# Mutations in a nanobody designed against a Rieske domain-containing protein

The target was a Rieske domain-containing protein from *Pajaroellobacter abortibovis*.

Target sequence: MDLNQPLNHQTTLSTPLTPIARIPLHHLQEKVLTHVPPPSDIVITLIQGVPYAIADRCAHAGARLSEGTLLQTHVRCPQHGYLFDIKTGKLITPKGLCEDQLSYPTSVEKEEVVIWNPLPAIVSP

Starting nanobody (numbered sequentially, not by an antibody scheme): EVQLVESGGGLVQAGESLRLSCAASGSTSSIGMWGWYRQPPGKQREGVAAIFNNGRILYAESVKGRFAISKANAKNTVYLQMNSLRPEDTAVYYCKVASAYDEYWGQGTQVTVSS

Co-folded model of the target and the binder:
């Protein structure tokens, strides 16, 4: 596996889980959408102190979710109002009209948020 | 600087269950990811399950619905409950822990599932 391959929508089970970005935890605020720019190009926020990250480009038409609104735990796309769950990337409404957003696992290490390469749509319990 | 001790492997028949344990010691405060990998006979090591320190859990598609990962927060121990075992689950199972900077692997524990 070439370690320099893009880590976007095609994570396989044989691909190692690897860190793709680190940001200071103090850079984030509760329920504030923060854009982590390319090459990662993700939107991240804190929900009850826990960081959650999904792809920033809306799966429908490519608008930036970081420029939208957070309604509880759902991010509303600013262009067409599609709602995605910030915790999972799942399209909430309208159902079935586009792909889910790619969701990125996160961890907190010594006051940094670490963002890990995404995995394919593996169902959490 | 982190030591991992896996246990719980063995020989079982198809349809049975096993629980693997992985106890970590040493400098564990910076670990963000706890995972299980396996190496089937003659194949490369593959990911099985992971749990992150924010509680997010991931599973390989082949084990979804049959395996469950969990972590005892106070004990630095991660578990893999393996239900409905199949012969293709036969492998050496490895515990892995990682931070943004370092990763550590256990010695492996053999799981053999006979038909």
């Amino acid at each position: 596996m070439d370690l320099n391959q893009p880590l976007n929508h095609q994570t396989t089970l044989s691909t190692p889980l690897t860190p793709i970005a680190r940001i200071p935890l103090h850079h984030l605020q509760e329920k504030v959408l923060t854009h982590v720019p390319p090459p990662s190009d993700i939107v991240i926020t804190l929900i009850q102190g826990v960081p959650y990250a999904i792809a920033d480009r809306c799966a429908h038409a490519g608008a930036r979710l970081s420029e939208g609104t957070l309604l509880q735990t759902h991010v509303r796309c600013p262009q067409h109002g599609y709602l995605f769950d910030i915790k999972t990337g799942k399209l909430i409404t309208p159902k079935g009209l586009c792909e889910d957003q790619l969701s990125y696992p996160t961890s907190v290490e010594k006051e940094e948020v670490v963002i890990w390469n995404p995995l394919p749509a593996i169902v959490s319990p | 600087e982190v030591q991992l001790v896996e246990s719980g492997g063995g020989l079982v028949q198809a349809g049975e269950s096993l629980r693997l344990s992985c106890a970590a010691s040493g400098s564990t405060s910076s670990i963000g990811m706890w995972g299980w990998y396996r190496q089937p006979p003659g194949k490369q090591r593959e990911g099985v399950a992971a749990i992150f320190n924010n509680g997010r859990i991931l599973y390989a598609e082949s084990v979804k619905g049959r395996f469950a990962i969990s972590k005892a927060n106070a004990k630095n121990t991660v578990y893999l409950q393996m239900n409905s075992l199949r012969p293709e689950d036969t492998a050496v199972y490895y515990c892995k822990v990682a931070s943004a900077y370092d990763e550590y692997w256990g010695q492996g524990t053999q799981v053999t599932v006979s038909s």

All structures and outcomes described here were predicted by computation, and none was measured experimentally.

## Phe52 to Asp

Binder Phe52, in CDR2, lay against target Leu17, Pro105 and Trp116. The Asp mutant had much lower predicted affinity than the starting sequence, which remained the working design. No reliable binding pose emerged, probably because a small, charged side chain suited this hydrophobic patch poorly.

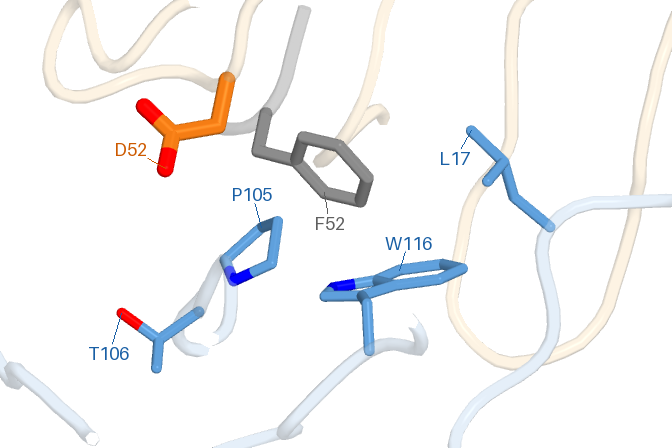
Phe52 to Asp, with the old side chain in gray, the new one in orange, and target Leu17, Pro105, Thr106 and Trp116 in blue. Here and below, any dashes link polar atoms that lie close in one sampled model; the text follows the consensus of the predictions, so the two can differ.

## Gly32 to Asp

Binder Gly32, in CDR1, grazed target Ser107 and Glu109. Against the working design, the computed effect of Asp was negative for binding. The mutant could not be placed with confidence. The added carboxylate may have crowded the site or been repelled by Glu109.

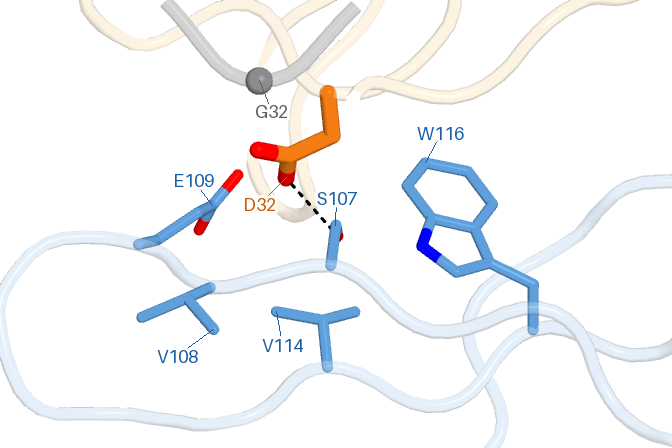
Gly32 to Asp, with target Ser107, Val108 and Glu109.

## Arg56 to Lys, Ala100 to Ser and Tyr101 to Phe

Binder Arg56, in CDR2, hydrogen-bonded to target Ser103 and the Lys87 backbone. In CDR3, Ala100 touched target Pro19, Arg22 and Val114 and bonded through its backbone to Glu109, while binder Tyr101 rested on target Arg22 and hydrogen-bonded to Glu112. Together, the mutations were predicted to help binding, and this mutant became the working design.

Ser100 added hydrogen bonds to target Arg22 and Glu109. Lys56 kept the bond to target Ser103 and touched Pro105, and Phe101 stayed on target Arg22 without the Glu112 bond. The pose shifted, rearranging other contacts. The serine hydroxyl plausibly suited its charged neighbors, but this mutant alone could not apportion the credit.

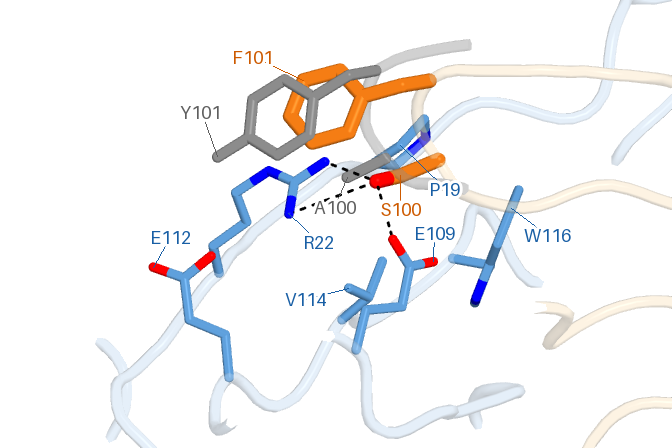
Ala100 to Ser and Tyr101 to Phe, with target Pro19, Arg22, Glu109 and Glu112.

## Phe52 to Leu, Asn54 to Trp and Ile57 to Phe

In the binder's CDR2, Phe52 covered the hydrophobic patch, Ile57 had no stable contact, and Asn54 hydrogen-bonded to target Thr106 and the Tyr104 backbone. The triple mutant showed much poorer predicted binding than the working design and had no dependable pose. Losing the asparagine's bonds or the ring at position 52 could each have been responsible.

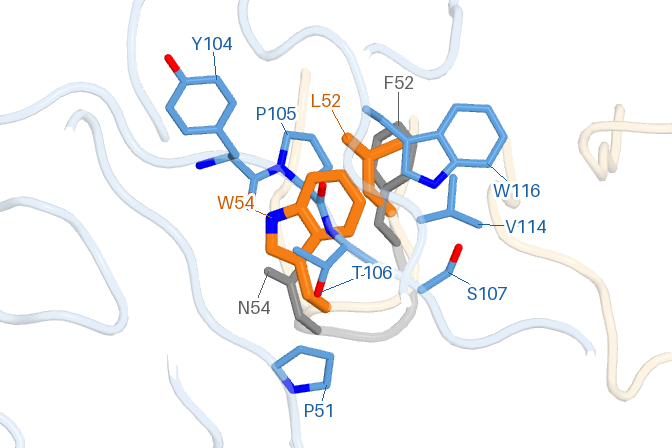
Asn54 to Trp and Phe52 to Leu, laid onto the earlier pose, with target Tyr104, Pro105, Thr106 and Trp116.

## Ser100 to Ala

Binder Ser100 hydrogen-bonded to target Arg22 and Glu109 and touched Pro19, Val114 and Trp116. Restoring alanine was predicted to impair binding severely, and the working design kept serine. No convincing pose was found. Because only the hydroxyl was removed, its bonds appeared important in this background, although the starting design had accommodated alanine.

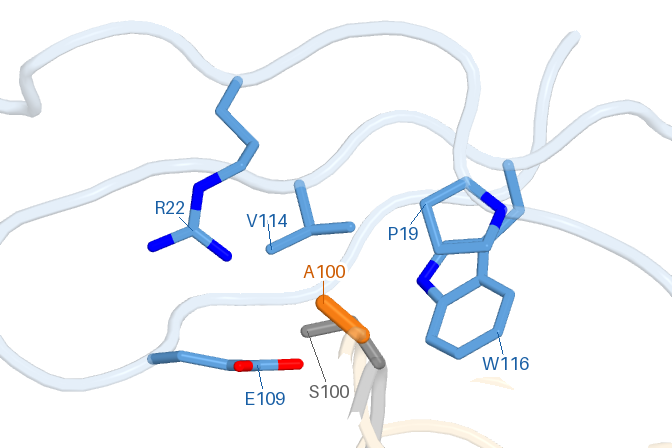
Ser100 to Ala, with target Arg22, Glu109 and Val114.

## Met33 to Ile, Gly55 to Ser and Phe101 to Tyr

Binder Met33, in CDR1, touched target Leu17. Binder Gly55, in CDR2, had no lasting contact, and Phe101 lay on target Arg22. Modeling suggested that the mutant roughly retained the affinity of the working design, and it was not carried forward.

In a shifted pose, Ile33 met target Trp116, binder Ser55 remained free, and Tyr101 only brushed target Arg22, Glu109 and Glu112. The mutations may have been individually mild or may have offset one another.

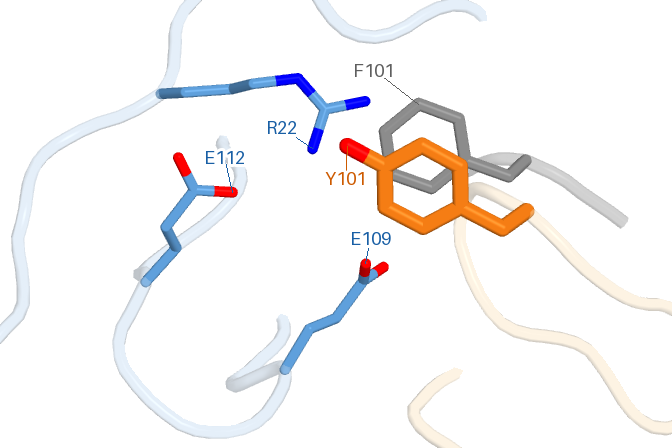
Phe101 to Tyr, with target Arg22, Glu109 and Glu112.

## Gly55 to Ile, Ser99 to Asp and Ser100 to Arg

Binder Gly55 lacked a stable partner, and Ser99, in CDR3, grazed target Glu109 and Trp116. Binder Ser100 bridged target Arg22 and Glu109. The mutant's predicted affinity was lower than that of the working design.

It adopted a different pose, in which Asp99 and Arg100 bonded backbone to backbone with target Lys110, and Arg100 formed a salt bridge with target Glu111. Arginine was probably too large for the serine's site, and the new contacts apparently did not compensate.

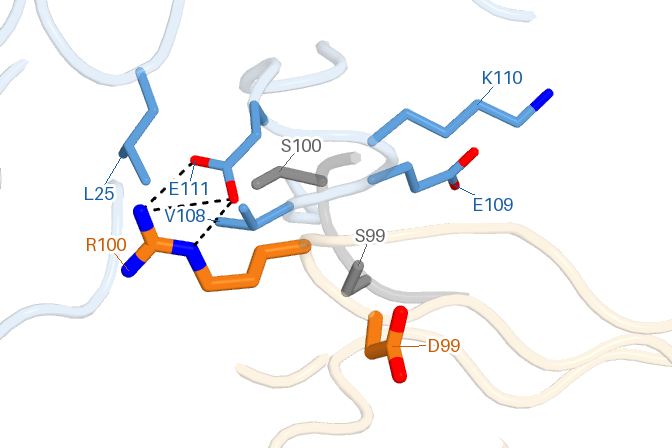
Ser100 to Arg and Ser99 to Asp, with the old binder laid onto the new pose, and target Val108, Glu109, Lys110 and Glu111.

## Ser30 to Lys, Gly55 to Thr and Ile57 to His

Binder Ser30, in CDR1, lightly touched target Glu109, while binder Gly55 and Ile57 made no persistent contact. The computed outcome was strongly negative for binding relative to the working design. The pose shifted, but none of the three positions gained or lost a partner, so the contacts did not explain the result.

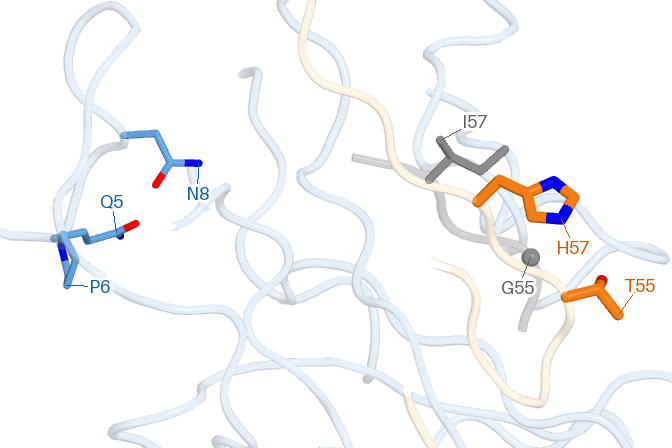
Ile57 to His and Gly55 to Thr, with target Gln5, Pro6 and Asn8.

## Asn53 to Ser

Binder Asn53, in CDR2, sat against target Ser107. For this binder, serine was predicted to help binding, and it entered the working design.

Ser53 kept the same partner. As the pose shifted, binder Leu58 reached target Pro118, and binder Tyr37 left target Ile122. The smaller side chain may have let CDR2 settle more comfortably along the target strand.

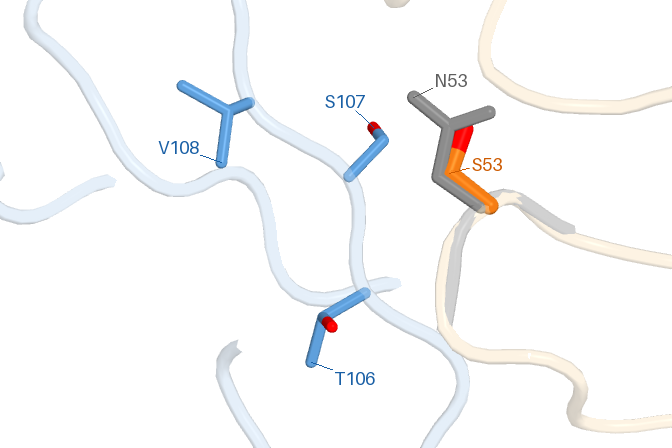
Asn53 to Ser, with target Thr106, Ser107 and Val108.

## Phe101 to Gly

Binder Phe101 rested on target Arg22. The Gly mutant showed much poorer modeled binding than the working design.

Gly101 bonded through its backbone to target Glu109, but the Arg22 contact disappeared, and binder Asn54 and Lys56 lost hydrogen bonds as the pose moved. Aromatic rings pair well with arginine, and exchanging one for flexible glycine probably loosened the interface beyond CDR3.

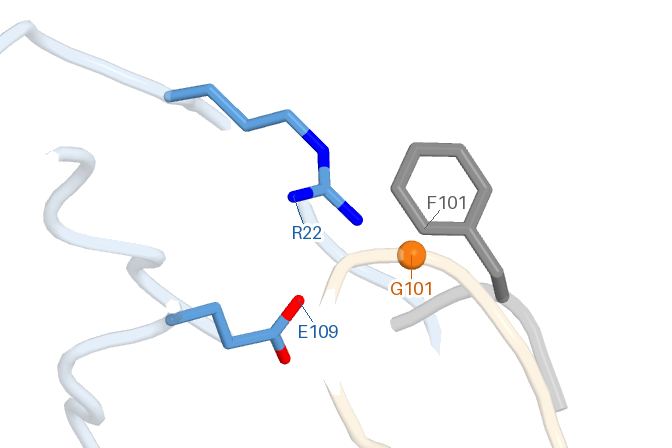
Phe101 to Gly, with target Arg22 and Glu109.

## Phe52 to Glu

Binder Phe52 still contacted target Leu17, Pro105 and Trp116. Glutamate was predicted to impair binding greatly compared with the working design, and no trustworthy pose was obtained. Although longer than aspartate, it presumably carried the same cost of placing a charge against a nonpolar surface.

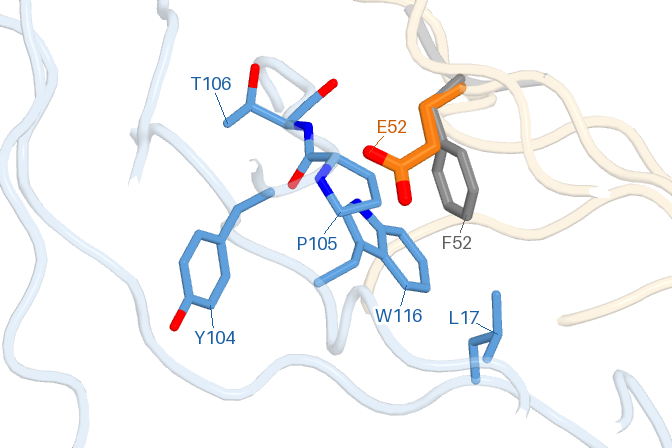
Phe52 to Glu, laid onto the earlier pose, with target Leu17, Pro105 and Trp116.

## Leu58 to Phe

Binder Leu58, in CDR2, touched target Leu13 and Pro118. Modeling suggested that the binder gained affinity with phenylalanine, and the mutant became the working design.

Phe58 lay against target Pro105, Pro118 and Pro120. Aromatic faces pack favorably on proline rings, which likely outweighed the loss of a hydrogen bond from binder Asn54 to the backbone of target Pro51.

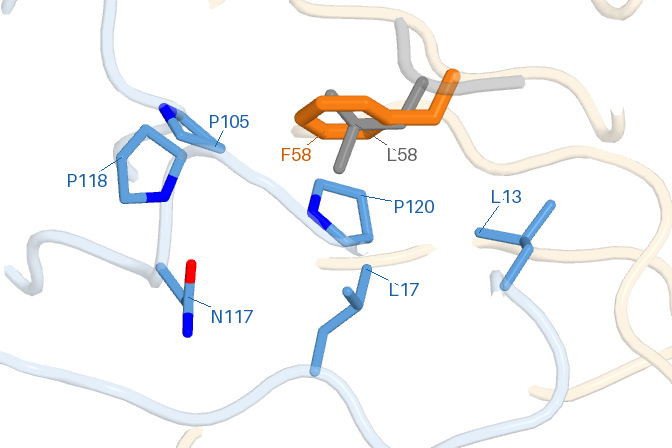
Leu58 to Phe, with target Leu13, Pro105, Pro118 and Pro120.

## Ser99 to Lys

Binder Ser99 made only glancing contact with target Glu109 and Trp116. The Lys mutant had far lower predicted affinity than the working design and could not be positioned reliably. Despite the nearby negative charge, the long side chain may have disturbed the loop that presented binder Ser100 and Phe101.

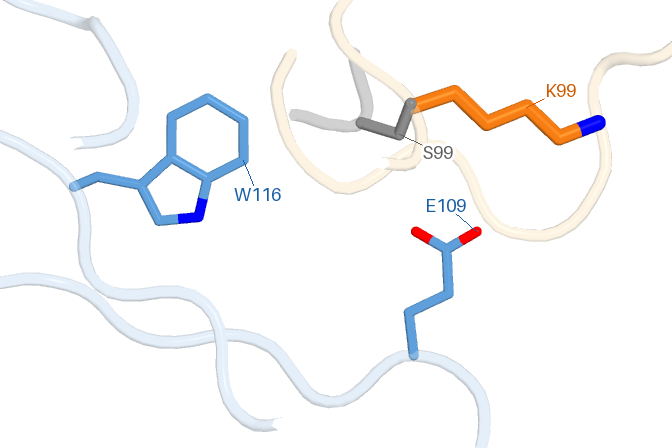
Ser99 to Lys, with target Glu109 and Trp116.

## Ser30 to Gly, Tyr59 to Pro and Ser100 to Asn

Binder Ser30 grazed target Glu109, and binder Tyr59, in CDR2, had no stable contact. Binder Ser100 bonded to target Arg22 and Glu109 and touched Val114. Against the working design, the computed effect was strongly negative for binding.

No clear pose emerged. Proline may have distorted the backbone beside binder Phe58, or asparagine may have fitted the serine's site poorly, but these effects were not separated.

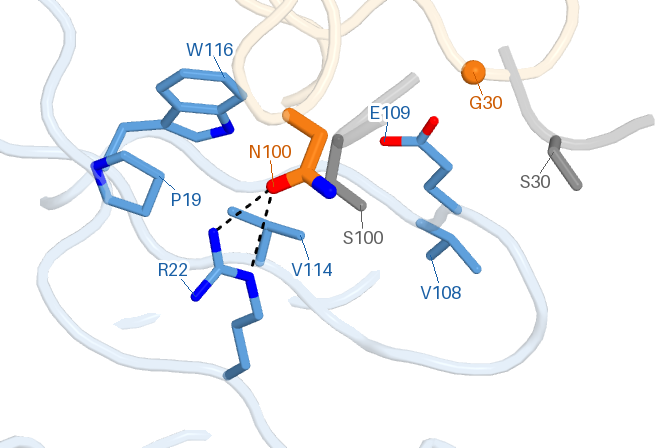
Ser100 to Asn and Ser30 to Gly, with target Arg22, Val108, Glu109 and Val114.

## Lys56 to Pro

Binder Lys56 hydrogen-bonded to target Ser103 and lay along Pro105. Proline was predicted to hinder binding severely relative to the working design.

In a shifted pose, Pro56 kept only the contact with target Pro105. Unlike lysine or arginine, proline cannot donate a hydrogen bond, and its rigid backbone may also have strained CDR2.

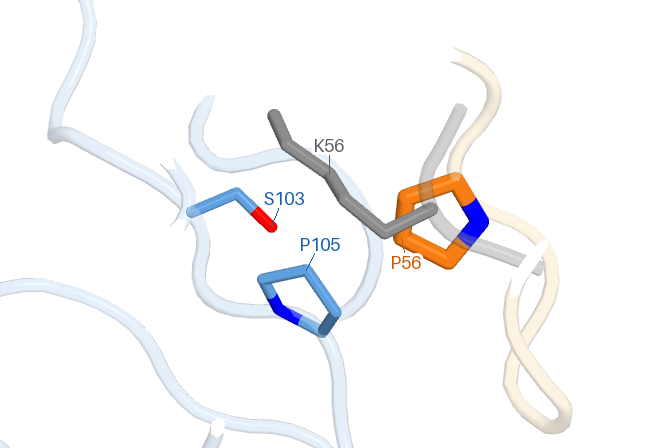
Lys56 to Pro, with target Ser103 and Pro105.

## Phe52 to Asn

Binder Phe52 occupied the patch formed by target Leu17, Pro105 and Trp116. The Asn mutant showed much poorer predicted binding than the working design and lacked a credible pose. Since asparagine is neutral, charge alone could not account for the losses at this position. Removal of the large hydrophobic ring was the likelier common cause.

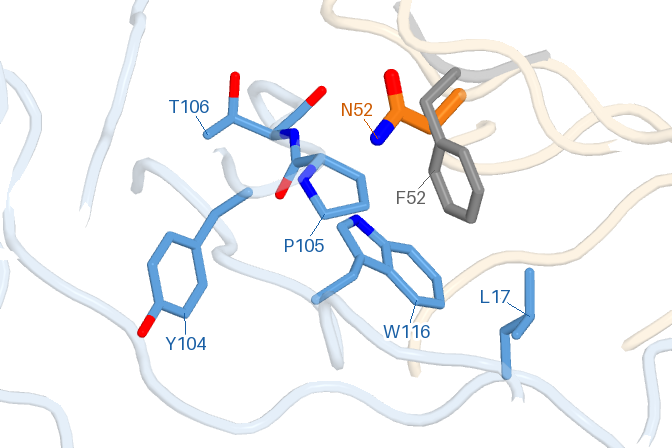
Phe52 to Asn, laid onto the earlier pose, with target Leu17, Pro105 and Trp116.

## Ser53 to Arg

Binder Ser53 touched target Ser107. Arginine was predicted to impair binding compared with the working design. Arg53 kept that contact, although the pose shifted. Serine had now outperformed both asparagine and arginine, suggesting limited room beside the target strand.

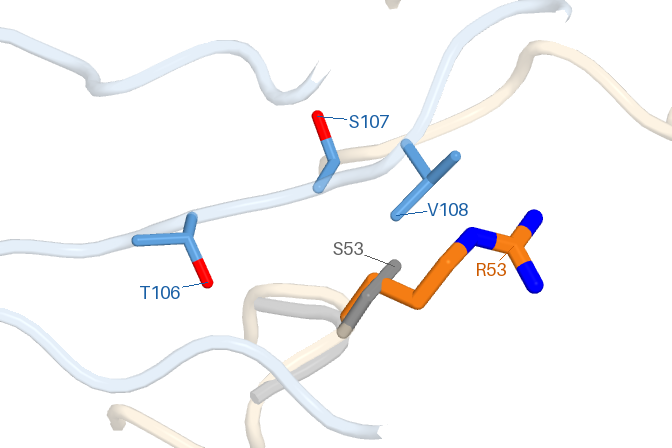
Ser53 to Arg, with target Thr106, Ser107 and Val108.

## Ser29 to Ala

Binder Ser29, in CDR1, made marginal contact with target Val108. Modeling suggested that the binder retained about the same affinity with alanine, and the working design was left unchanged. The pose shifted, but Ala29 remained just as peripheral, so the hydroxyl probably contributed little.

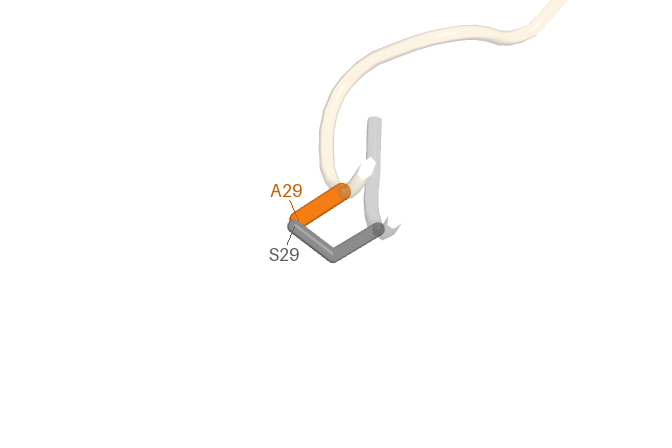
Ser29 to Ala, with no target residue close enough to be drawn.

## Final design

The best design carried Asn53 to Ser, Arg56 to Lys, Leu58 to Phe, Ala100 to Ser and Tyr101 to Phe. Its predicted binding was far better than that of the starting nanobody, and its interface was modeled with confidence.

Final sequence: EVQLVESGGGLVQAGESLRLSCAASGSTSSIGMWGWYRQPPGKQREGVAAIFSNGKIFYAESVKGRFAISKANAKNTVYLQMNSLRPEDTAVYYCKVASSFDEYWGQGTQVTVSS

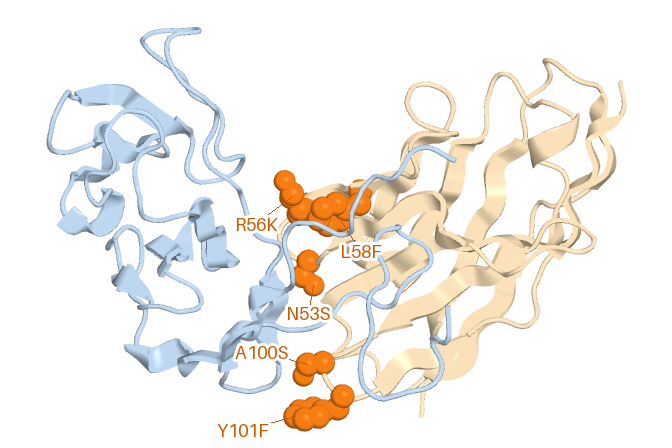
The final complex, with the target in pale blue, the binder in pale orange, and side chains that differ from the start as orange spheres.

## What the predictions favored

In CDR2, the predictions favored two aromatic side chains: Phe52 on target Leu17, Pro105 and Trp116, and binder Phe58 on target Pro105, Pro118 and Pro120. Between them, they favored a small residue at position 53 beside target Ser107 and a long hydrogen-bond donor at 56 reaching target Ser103. Binder Asn54 supplied hydrogen bonds to target Tyr104 and Thr106, although it was never mutated alone.

In CDR3, they favored a small hydroxyl side chain at position 100, bridging target Arg22 and Glu109, and an aromatic ring at 101 against that arginine. CDR1 added a hydrophobic contact between Met33 and target Leu17.

The predictions disfavored polar or acidic replacements at binder position 52, aspartate at 32, arginine at 53, proline at 56, lysine at 99, and removal of the hydroxyl at 100 or the ring at 101. Several mutants with poorer predicted binding altered only residues with little or no target contact, so such positions could not be assumed free to vary.